Mutating a nanobody against a Knr4/Smi1-like protein

The target is a Knr4/Smi1-like domain-containing protein from Bacteroidota, possibly just one domain of it.

Target sequence: MGFINRNEPPAANEIALFLDTVSFSVPQDFLDFYTRTNGADVSSEEYYAVLWPLTEMVQLNAGYEVEVYVPGFFLFGSNGGDAAFAMERTTGRIFEMPFIDMWEGEGILIADSFDAFLELMMMENKETVKEILKSLGK

Starting nanobody, numbered sequentially rather than by an antibody scheme: DVQLQASGGGSVQAGGSLRLSCVASQNIQGFYFIGWYRQVPGSQRERVALIQGENPLYAGSVEGRFTISRDNAKNSIYLQMNNLKPEDSAVYYCRAFSTTYYWGQGTQVTVSS

Predicted starting complex, target first:
């Protein structure tokens, strides 16, 4: 459990190009992760997450027309099924967002930061998962 | 360059059925997704159904009534639309995405009450 697959770090210029492409202030914990790992697969009993490489991330946000449907968000991964993981651009909070009925009202807050999101995705203790989700406003 | 052609639209009474077809000019089996969109003039376009890899996904407004399928041998995808409602009236588009979008002309679906 935990990281099933970890990509190599990005090339030195890939972070700079990513930051030049996106139009919002990217949180430092997200950048710290991607400096060392250009995407990964993460799993536990409760969760599965695909974290996209930076170039695919940019392409997929264009492909799902995120700027049209949910302009306050940026997608960085998938649960391997019908939902994306989205970062709220203004706060860095992490939501689970459906790919097809994509709008703000269908987003589910699952973490206050990217590091908290990673901790949740790798959490094996079901009672701790329930407590974390409860503290986010359920 | 991939060409997509949608067909099968028409007029039908509420409760009726239609089957839309979309034929690609070449293999689309490696694309991030392919599917059906619809748009009423003056409104934002809506994703209706997608195939992401092997997984079909549906908008809540059509789930249980519409079925997307793919025939890789014919480079085609289909949308079976059952129990149609006036709210389903729109121009339906077939679109695919890899590094860029591919789409063609839409087909009109008109559902009368």
């Amino acid at each position: 459990m935990g990281f099933i697959n970890r990509n190599e770090p990005p090339a030195a210029n890939e972070i700079a190009l990513f930051l030049d492409t996106v139009s919002f202030s990217v949180p430092q914990d997200f950048l710290d992760f991607y400096t060392r790992t250009n995407g990964a697969d993460v799993s536990s009993e409760e969760y599965y997450a695909v974290l996209w490489p930076l170039t695919e991330m940019v392409q997929l946000n264009a492909g799902y027309e995120v700027e049209v449907y949910v302009p306050g968000f940026f997608l960085f991964g998938s649960n391997g099924g019908d939902a994306a993981f989205a970062m709220e651009r203004t706060t860095g909070r992490i939501f689970e967002m459906p790919f097809i009925d994509m709008w703000e009202g269908e987003g589910i807050l699952i973490a206050d930061s990217f590091d908290a999101f990673l901790e949740l995705m790798m959490m094996e203790n079901k009672e701790t998962v329930k407590e974390i989700l409860k503290s986010l406003g359920k | 360059d991939v060409q997509l052609q949608a067909s099968g639209g028409g007029s039908v009474q509420a409760g009726g059925s239609l089957r839309l077809s979309c034929v690609a000019s070449q293999n689309i089996q490696g694309f991030y997704f392919i599917g059906w969109y619809r748009q009423v003039p003056g409104s934002q376009r809506e994703r209706v159904a997608l195939i992401q890899g092997e997984n079909p996904l549906y908008a809540g407004s059509v789930e249980g009534r519409f079925t997307i399928s793919r025939d890789n041998a014919k480079n085609s995808i289909y949308l079976q639309m059952n129990n149609l409602k006036p709210e389903d009236s729109a121009v339906y588009y077939c679109r695919a995405f890899s590094t860029t979008y591919y789409w063609g002309q839409g087909t009109q679906v008109t559902v009368s009450s």

All structures and outcomes here are computed, not measured, and each comparison reflects how a predicted interface scores.

1. The first mutant changes the nanobody's CDR2 loop with Gln52→Phe, Leu57→Thr and Tyr58→Glu. Gln52 hydrogen-bonds to the target's Tyr64 and rests against that ring and Phe99. Leu57 lies against target Asp82, while Tyr58 only grazes Ile100 and Asp101. The mutant scores far below the starting design, which remains the parent sequence. The prediction cannot place it reliably on the target, so there are no new contacts to read. Phenylalanine cannot make glutamine's hydrogen bond and threonine offers less nonpolar surface than leucine, either of which could contribute.

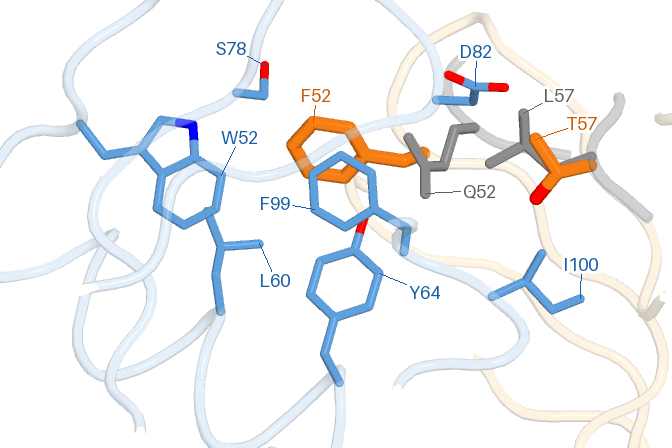
Gln52→Phe and Leu57→Thr near target Tyr64, Asp82 and Phe99, with old side chains in gray, new ones in orange and target residues in blue. Dashes in these pictures mark polar contacts in a single prediction; the text follows the consensus of the predictions, so the two can differ.

2. Next comes a single mutation, Pro56→Thr, at a CDR2 position with no consistent contact with the target. It scores above the parent sequence and is carried forward. Thr56 stays clear of the target too, but its neighbor Asn55 gains a hydrogen bond to the backbone of target Gly80. Proline restricts the backbone, so replacing it probably lets the loop adjust and bring Asn55 within reach.

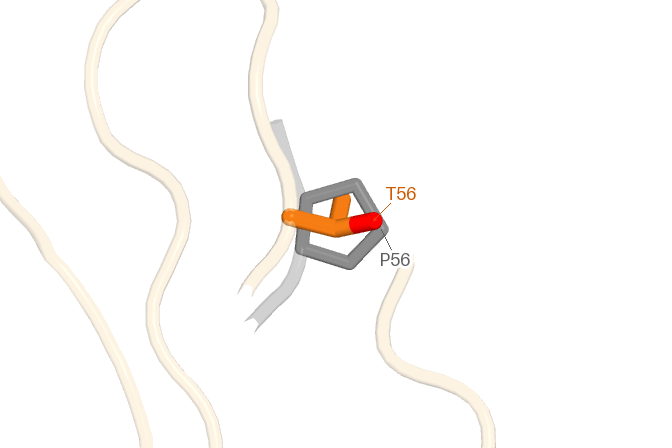
Pro56→Thr, with no target residue near enough to be shown.

3. This mutant combines Tyr32→Ser in CDR1, Tyr58→Arg in CDR2 and Arg95→Ile in CDR3. Tyr32 leans on the target's Glu56 and Leu60, whereas Tyr58 just brushes Ile100 and Asp101, and Arg95 brushes Glu65. The result falls far below the parent sequence, with no dependable placement on the target. Serine may be too small to cover Leu60, and isoleucine removes a positive charge beside Glu65, but these effects cannot be separated.

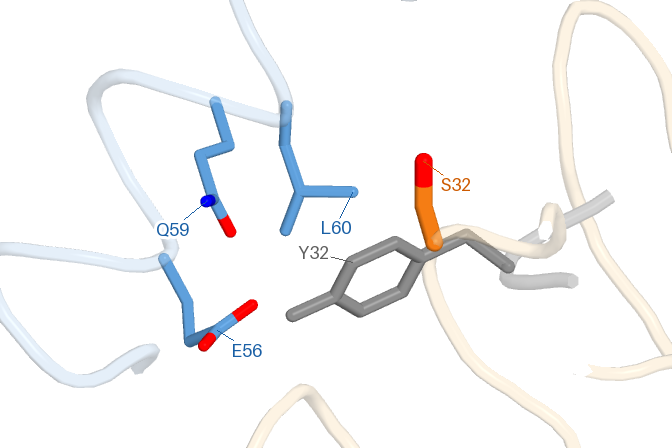
Tyr32→Ser beside target Glu56, Gln59 and Leu60.

4. Leu50→Phe and Ala59→Leu enlarge two CDR2 side chains, and Arg95→Lys swaps one positive charge for another. All three original residues make only light contact with the target: Leu50 with Tyr64 and Ile100, Ala59 with Ile100 and Asp101, and Arg95 with Glu65. The mutant scores far below the parent sequence. Yet Phe50 presses against Tyr64 and Ile100, Leu59 meets Ile100, and Lys95 forms a salt bridge with Glu65 and a hydrogen bond to the Gly63 backbone. Meanwhile, the backbone of the nanobody's Gly60 loses its hydrogen bond to target Asp101. The extra bulk may push that stretch away, a cost the added contacts apparently do not repay.

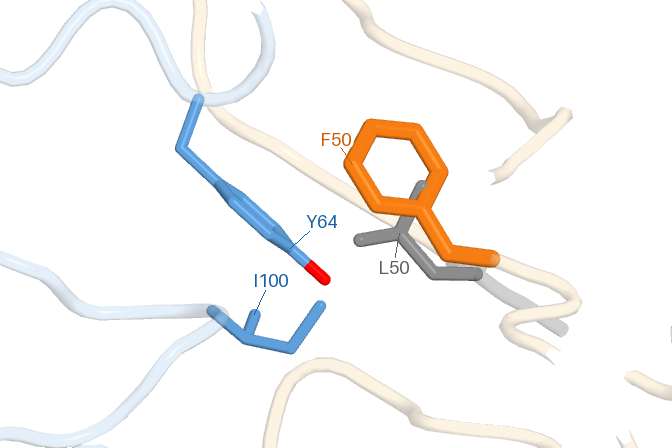
Leu50→Phe next to target Tyr64 and Ile100.

5. Tyr32→Leu is paired with two CDR3 mutations, Thr100→Glu and Tyr101→His. Tyr32 sits against target Glu56 and Leu60, and Thr100 has no lasting contact. Tyr101 lies across target Ala62, Gly63 and Glu65, hydrogen-bonding to the backbone of the first two. This combination scores below the parent sequence. Leu32 shifts to Gln59, Glu100 finds no partner, and His101 keeps only the Glu65 contact. The nanobody's Arg47 and Leu50 engage the target more closely, but Asn55 loses its bond to Gly80, Gln52 leaves Phe99 and Phe97 leaves Gln59. Histidine's shorter reach plausibly accounts for part of the drop.

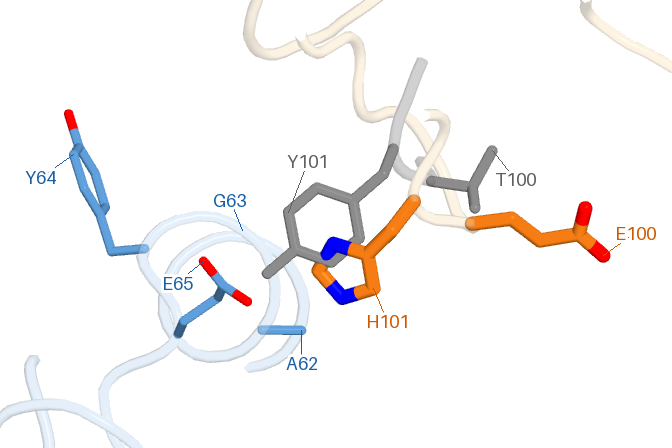
Tyr101→His and Thr100→Glu, with target Ala62, Gly63, Tyr64 and Glu65.

6. Tyr32→Leu appears again, now with Gln52→Glu and Asn55→Arg. In the parent sequence, Tyr32 touches target Glu56 and Leu60, Gln52 hydrogen-bonds to Tyr64 and touches Phe99, and Asn55 bonds to the Gly80 backbone. The mutant scores above it and becomes the new parent sequence. Leu32 rests on Gln59 and Leu60, and Glu52 keeps the Tyr64 bond while settling against Leu60 and Tyr64. Arg55 lies on Phe99 and hydrogen-bonds to both Tyr64 and the Gly81 backbone. In the nanobody's framework, Tyr37 gains a bond to target Glu65 and Arg47 one to the Ile100 backbone, while Arg45 loses its links to Glu65 and Tyr69. Arginine's length and hydrogen-bond donors seem well suited to spanning Tyr64 and Gly81, although the credit belongs to the trio.

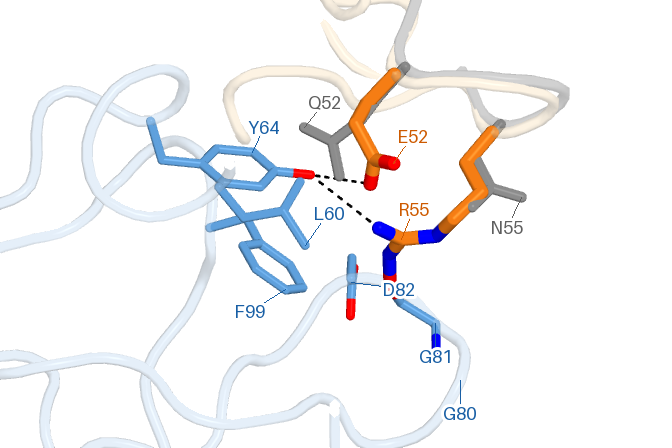
Asn55→Arg and Gln52→Glu among target Leu60, Tyr64, Gly81 and Phe99, with the old binder superimposed on the new pose.

7. Three aromatic residues change in Phe33→Trp, Tyr58→Leu and Phe97→Met. Phe33 covers the target's Leu60, Gly63 and Tyr64, Phe97 covers Ala62 and Gly63, and Tyr58 skims Ile100. The score lands far below that of the parent sequence, and the model finds no convincing arrangement for the complex. Glycine has no side chain, so Gly63 leaves a flat spot on the target's helix that probably suits the two phenyl rings. Tryptophan may be too large there, and methionine lacks a flat face.

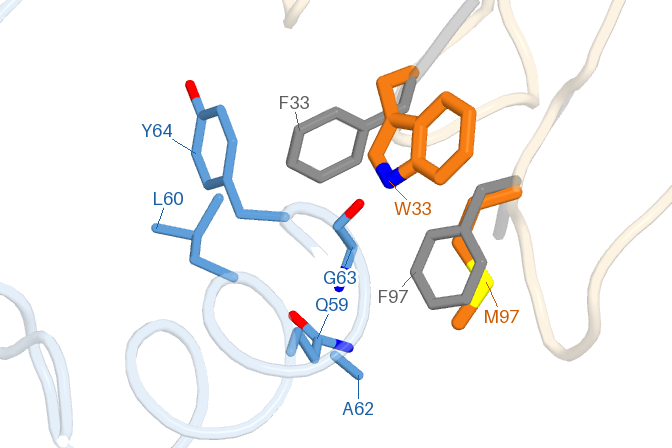
Phe33→Trp and Phe97→Met near target Leu60, Ala62, Gly63 and Tyr64, with the mutant superimposed on the earlier design's pose.

8. Gly30→Ser and Ile34→Leu in CDR1 join Ser98→Asp in CDR3. None of the original residues stays in touch with the target. This mutant scores above the parent sequence and takes its place. The replacements make no regular contact either, and the nanobody's Arg95 even loses some packing against target Glu65, so contacts do not explain the gain. The mutations might steady the loops, since they sit near Phe33 and Phe97 in the chain.

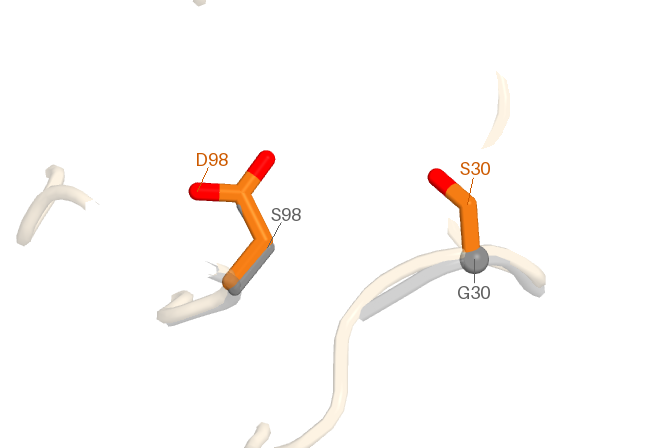
Ser98→Asp and Gly30→Ser, neither close enough to the target for any of its residues to appear.

9. The next mutant carries Leu32→Tyr, Leu57→Ala and Tyr58→Arg. Leu32 touches target Gln59, and Tyr58 sits at the edge of Ile100. Leu57 by now nestles among the target's Tyr64, Asp82, Phe99 and Ile100. Compared with the parent sequence, the mutant scores far below. Tyr32 and Arg58 make much the same contacts as the residues they replace, but Ala57 reaches only Ile100. The likeliest cause is that a methyl group cannot fill this largely hydrophobic patch.

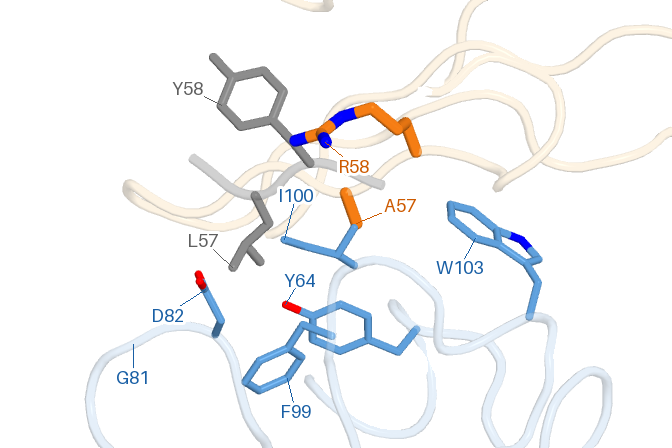
Leu57→Ala and Tyr58→Arg around target Tyr64, Asp82, Phe99 and Ile100.

10. Here the mutations are Arg55→Pro, Tyr58→Arg and Tyr101→Phe. Arg55 hydrogen-bonds to target Tyr64 and the Gly81 backbone, and Tyr58 grazes Ile100. Tyr101 bonds to the Ala62 backbone and lies against Glu65. The mutant scores below the parent sequence. The nanobody moves on the target, where Arg58 now forms a salt bridge with Asp41, touches Val50 and bonds through its backbone to Ser78. Pro55 is out of contact, Phe101 hardly reaches the surface, and the nanobody's Arg47 lets go of target Phe99 and Ile100. Neither proline nor phenylalanine can donate a side-chain hydrogen bond, which may leave the original position poorly anchored.

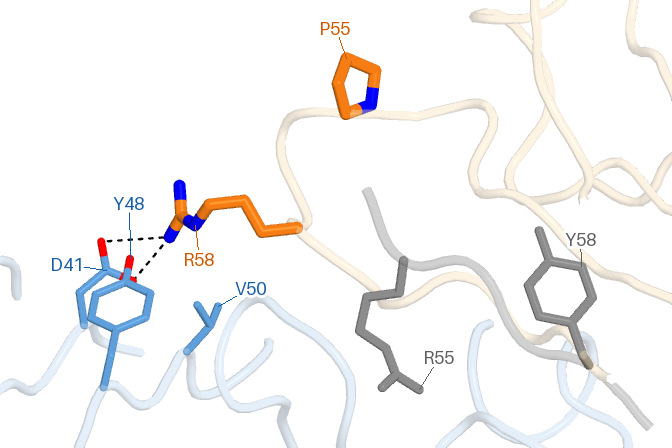
Tyr58→Arg and Arg55→Pro with target Asp41, Tyr48 and Val50, the old binder overlaid on the new pose.

11. Phe33→Tyr comes with Tyr58→Arg and Tyr101→Thr. Phe33 spans target Leu60, Gly63 and Tyr64, Tyr58 brushes Ile100, and Tyr101 holds Ala62 and Glu65. Together the mutations score below the parent sequence. Tyr33 keeps Gly63 and Tyr64 but loses Leu60, Arg58 stays peripheral, and Thr101 is out of contact. Added packing of the nanobody's Arg55 on target Phe99, and of Arg95 on Glu65, does not compensate. Threonine has a hydroxyl, but it apparently needs tyrosine's length to reach the target.

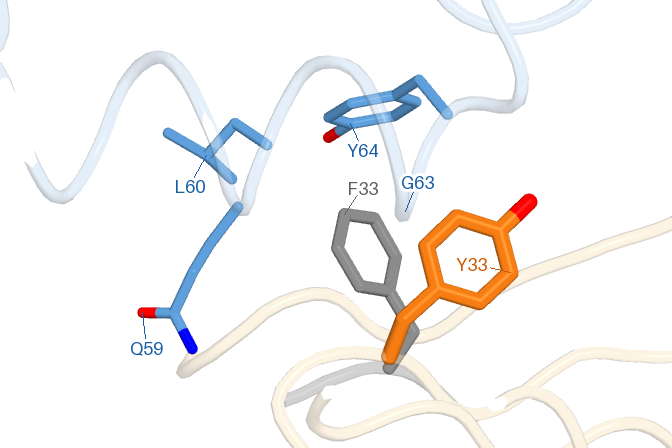
Phe33→Tyr facing target Gln59, Leu60, Gly63 and Tyr64.

12. This mutant has Arg55→Tyr, Leu57→Asn and Phe97→Gln. Arg55 bridges target Tyr64 and Gly81, Leu57 fills the patch formed by Tyr64, Asp82, Phe99 and Ile100, and Phe97 lies over Ala62 and Gly63. It scores far below the parent sequence. Tyr55 merely grazes Gly80, Asn57 retains only Phe99 and Ile100, and Gln97 skims the helix. The nanobody's Tyr101 also slips off target Glu65. Polar amides are probably poor substitutes on these mostly nonpolar surfaces, and losing arginine's bonds may add to the cost.

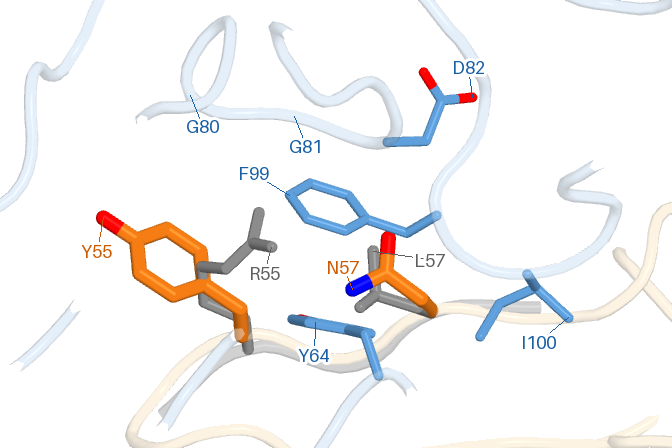
Leu57→Asn and Arg55→Tyr near target Tyr64, Gly80, Gly81, Phe99 and Ile100.

13. Leu32→Tyr, Leu57→Pro and Tyr101→Leu touch all three CDR loops. Leu32 meets target Gln59, Leu57 sits in its patch beside Tyr64, and Tyr101 engages Ala62 and Glu65. The combination comes in far below the parent sequence. Tyr32 still meets Gln59, but Pro57 loses Tyr64 and Asp82, and Leu101 only brushes Glu65. The nanobody's Arg55 gains contact with target Phe99 but loses its bond to Tyr64. Proline is nonpolar, so position 57 seems to need leucine's reach and shape as well as its hydrophobicity.

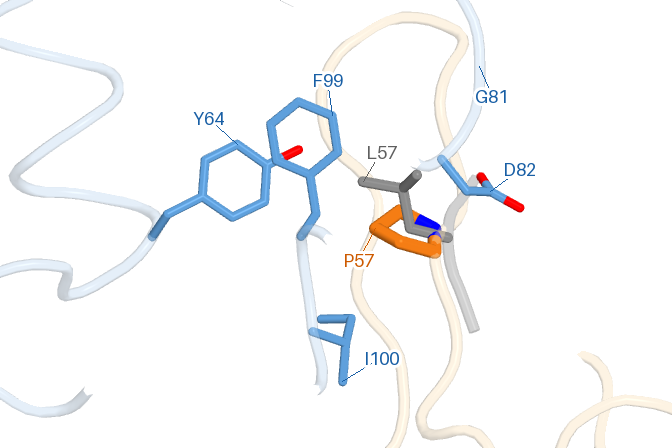
Leu57→Pro beside target Tyr64, Asp82, Phe99 and Ile100.

14. Phe33→Ile, Arg55→Tyr and Phe97→Asn replace both rings over target Gly63, along with the arginine that bonds to Tyr64 and Gly81. The mutant scores far below the parent sequence. Ile33 keeps the contacts with Leu60, Gly63 and Tyr64, but Asn97 scarcely reaches the helix, and Tyr55 rests on Gly80 without arginine's hydrogen bonds. That points more toward positions 55 and 97 than toward 33, though none is tested alone.

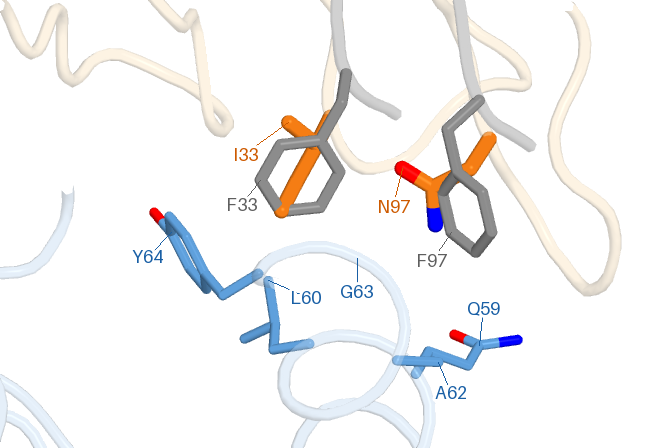
Phe33→Ile and Phe97→Asn along target Gln59, Leu60, Ala62, Gly63 and Tyr64.

15. Ala59→Gly accompanies Arg95→Phe and Tyr101→Val. Ala59 lightly touches target Ile100 and Asp101. Arg95 forms a salt bridge with Glu65 and bonds to the Gly63 backbone, while Tyr101 bonds to the Ala62 backbone and lies against Glu65. The score is far below the parent sequence's, and the nanobody's position on the target becomes uncertain. Two nonpolar replacements probably leave Glu65 and the nearby backbone carbonyls short of partners.

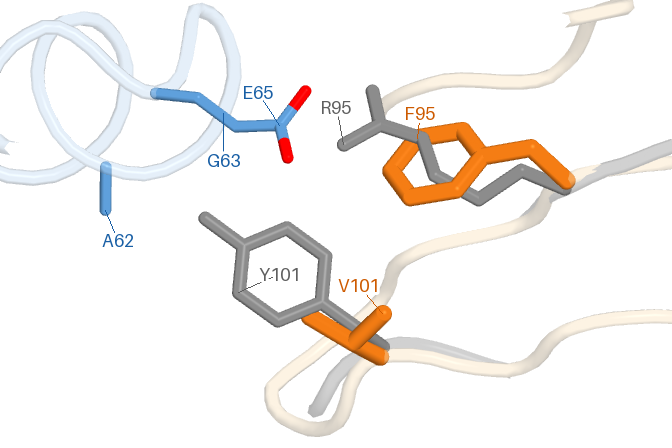
Tyr101→Val and Arg95→Phe near target Ala62, Gly63 and Glu65, with the mutant overlaid on the earlier design's pose.

The best design is mutant 8, which scores far above the starting nanobody and has a confidently predicted interface. It carries Gly30→Ser, Tyr32→Leu, Ile34→Leu, Gln52→Glu, Asn55→Arg, Pro56→Thr and Ser98→Asp.

Final sequence: DVQLQASGGGSVQAGGSLRLSCVASQNIQSFLFLGWYRQVPGSQRERVALIEGERTLYAGSVEGRFTISRDNAKNSIYLQMNNLKPEDSAVYYCRAFDTTYYWGQGTQVTVSS

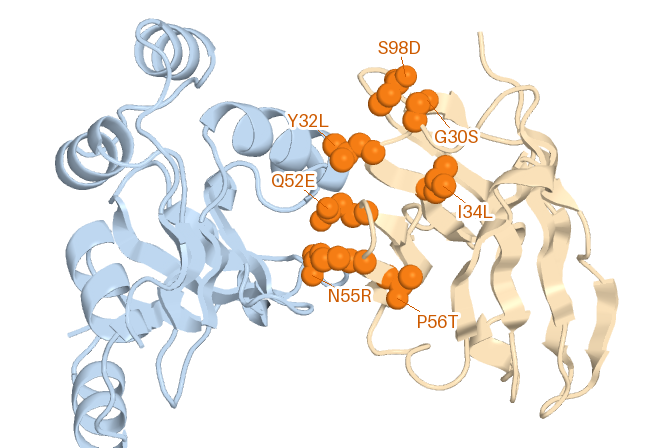
The final complex, with the target in pale blue, the nanobody in pale orange and side chains that differ from the start as orange spheres.

The predictions favor a binder that covers the target's helix around Gly63 and Tyr64 together with the neighboring Phe99 and Ile100. On the nanobody, that means flat Phe33 and Phe97 over the helix and a full-sized Leu57 in the hydrophobic patch. Around them, the favored side chains form hydrogen bonds: Glu52 and Arg55 with target Tyr64, Arg55 with the Gly81 backbone, and Arg95 and Tyr101 with the helix backbone. The framework contributes too. Tyr37 joins Arg95 at target Glu65, Arg47 bonds to the backbone of Tyr64, Phe99 and Ile100, and Gly60 bonds to Asp101. A flaw may remain where the nanobody's Glu63 sits near the like-charged target Asp82.

The predictions disfavor small or polar residues at nanobody positions 57 and 97, removing the hydrogen-bond donors at 55, 95 and 101, and adding bulk at 50 and 59 together. Every mutant that replaces Tyr58 also scores below its parent sequence, despite that residue's light contact. These lessons come from combined mutations, so each is tentative. Only Pro56→Thr is tested alone, and it suggests that a residue away from the target can help by positioning its neighbors.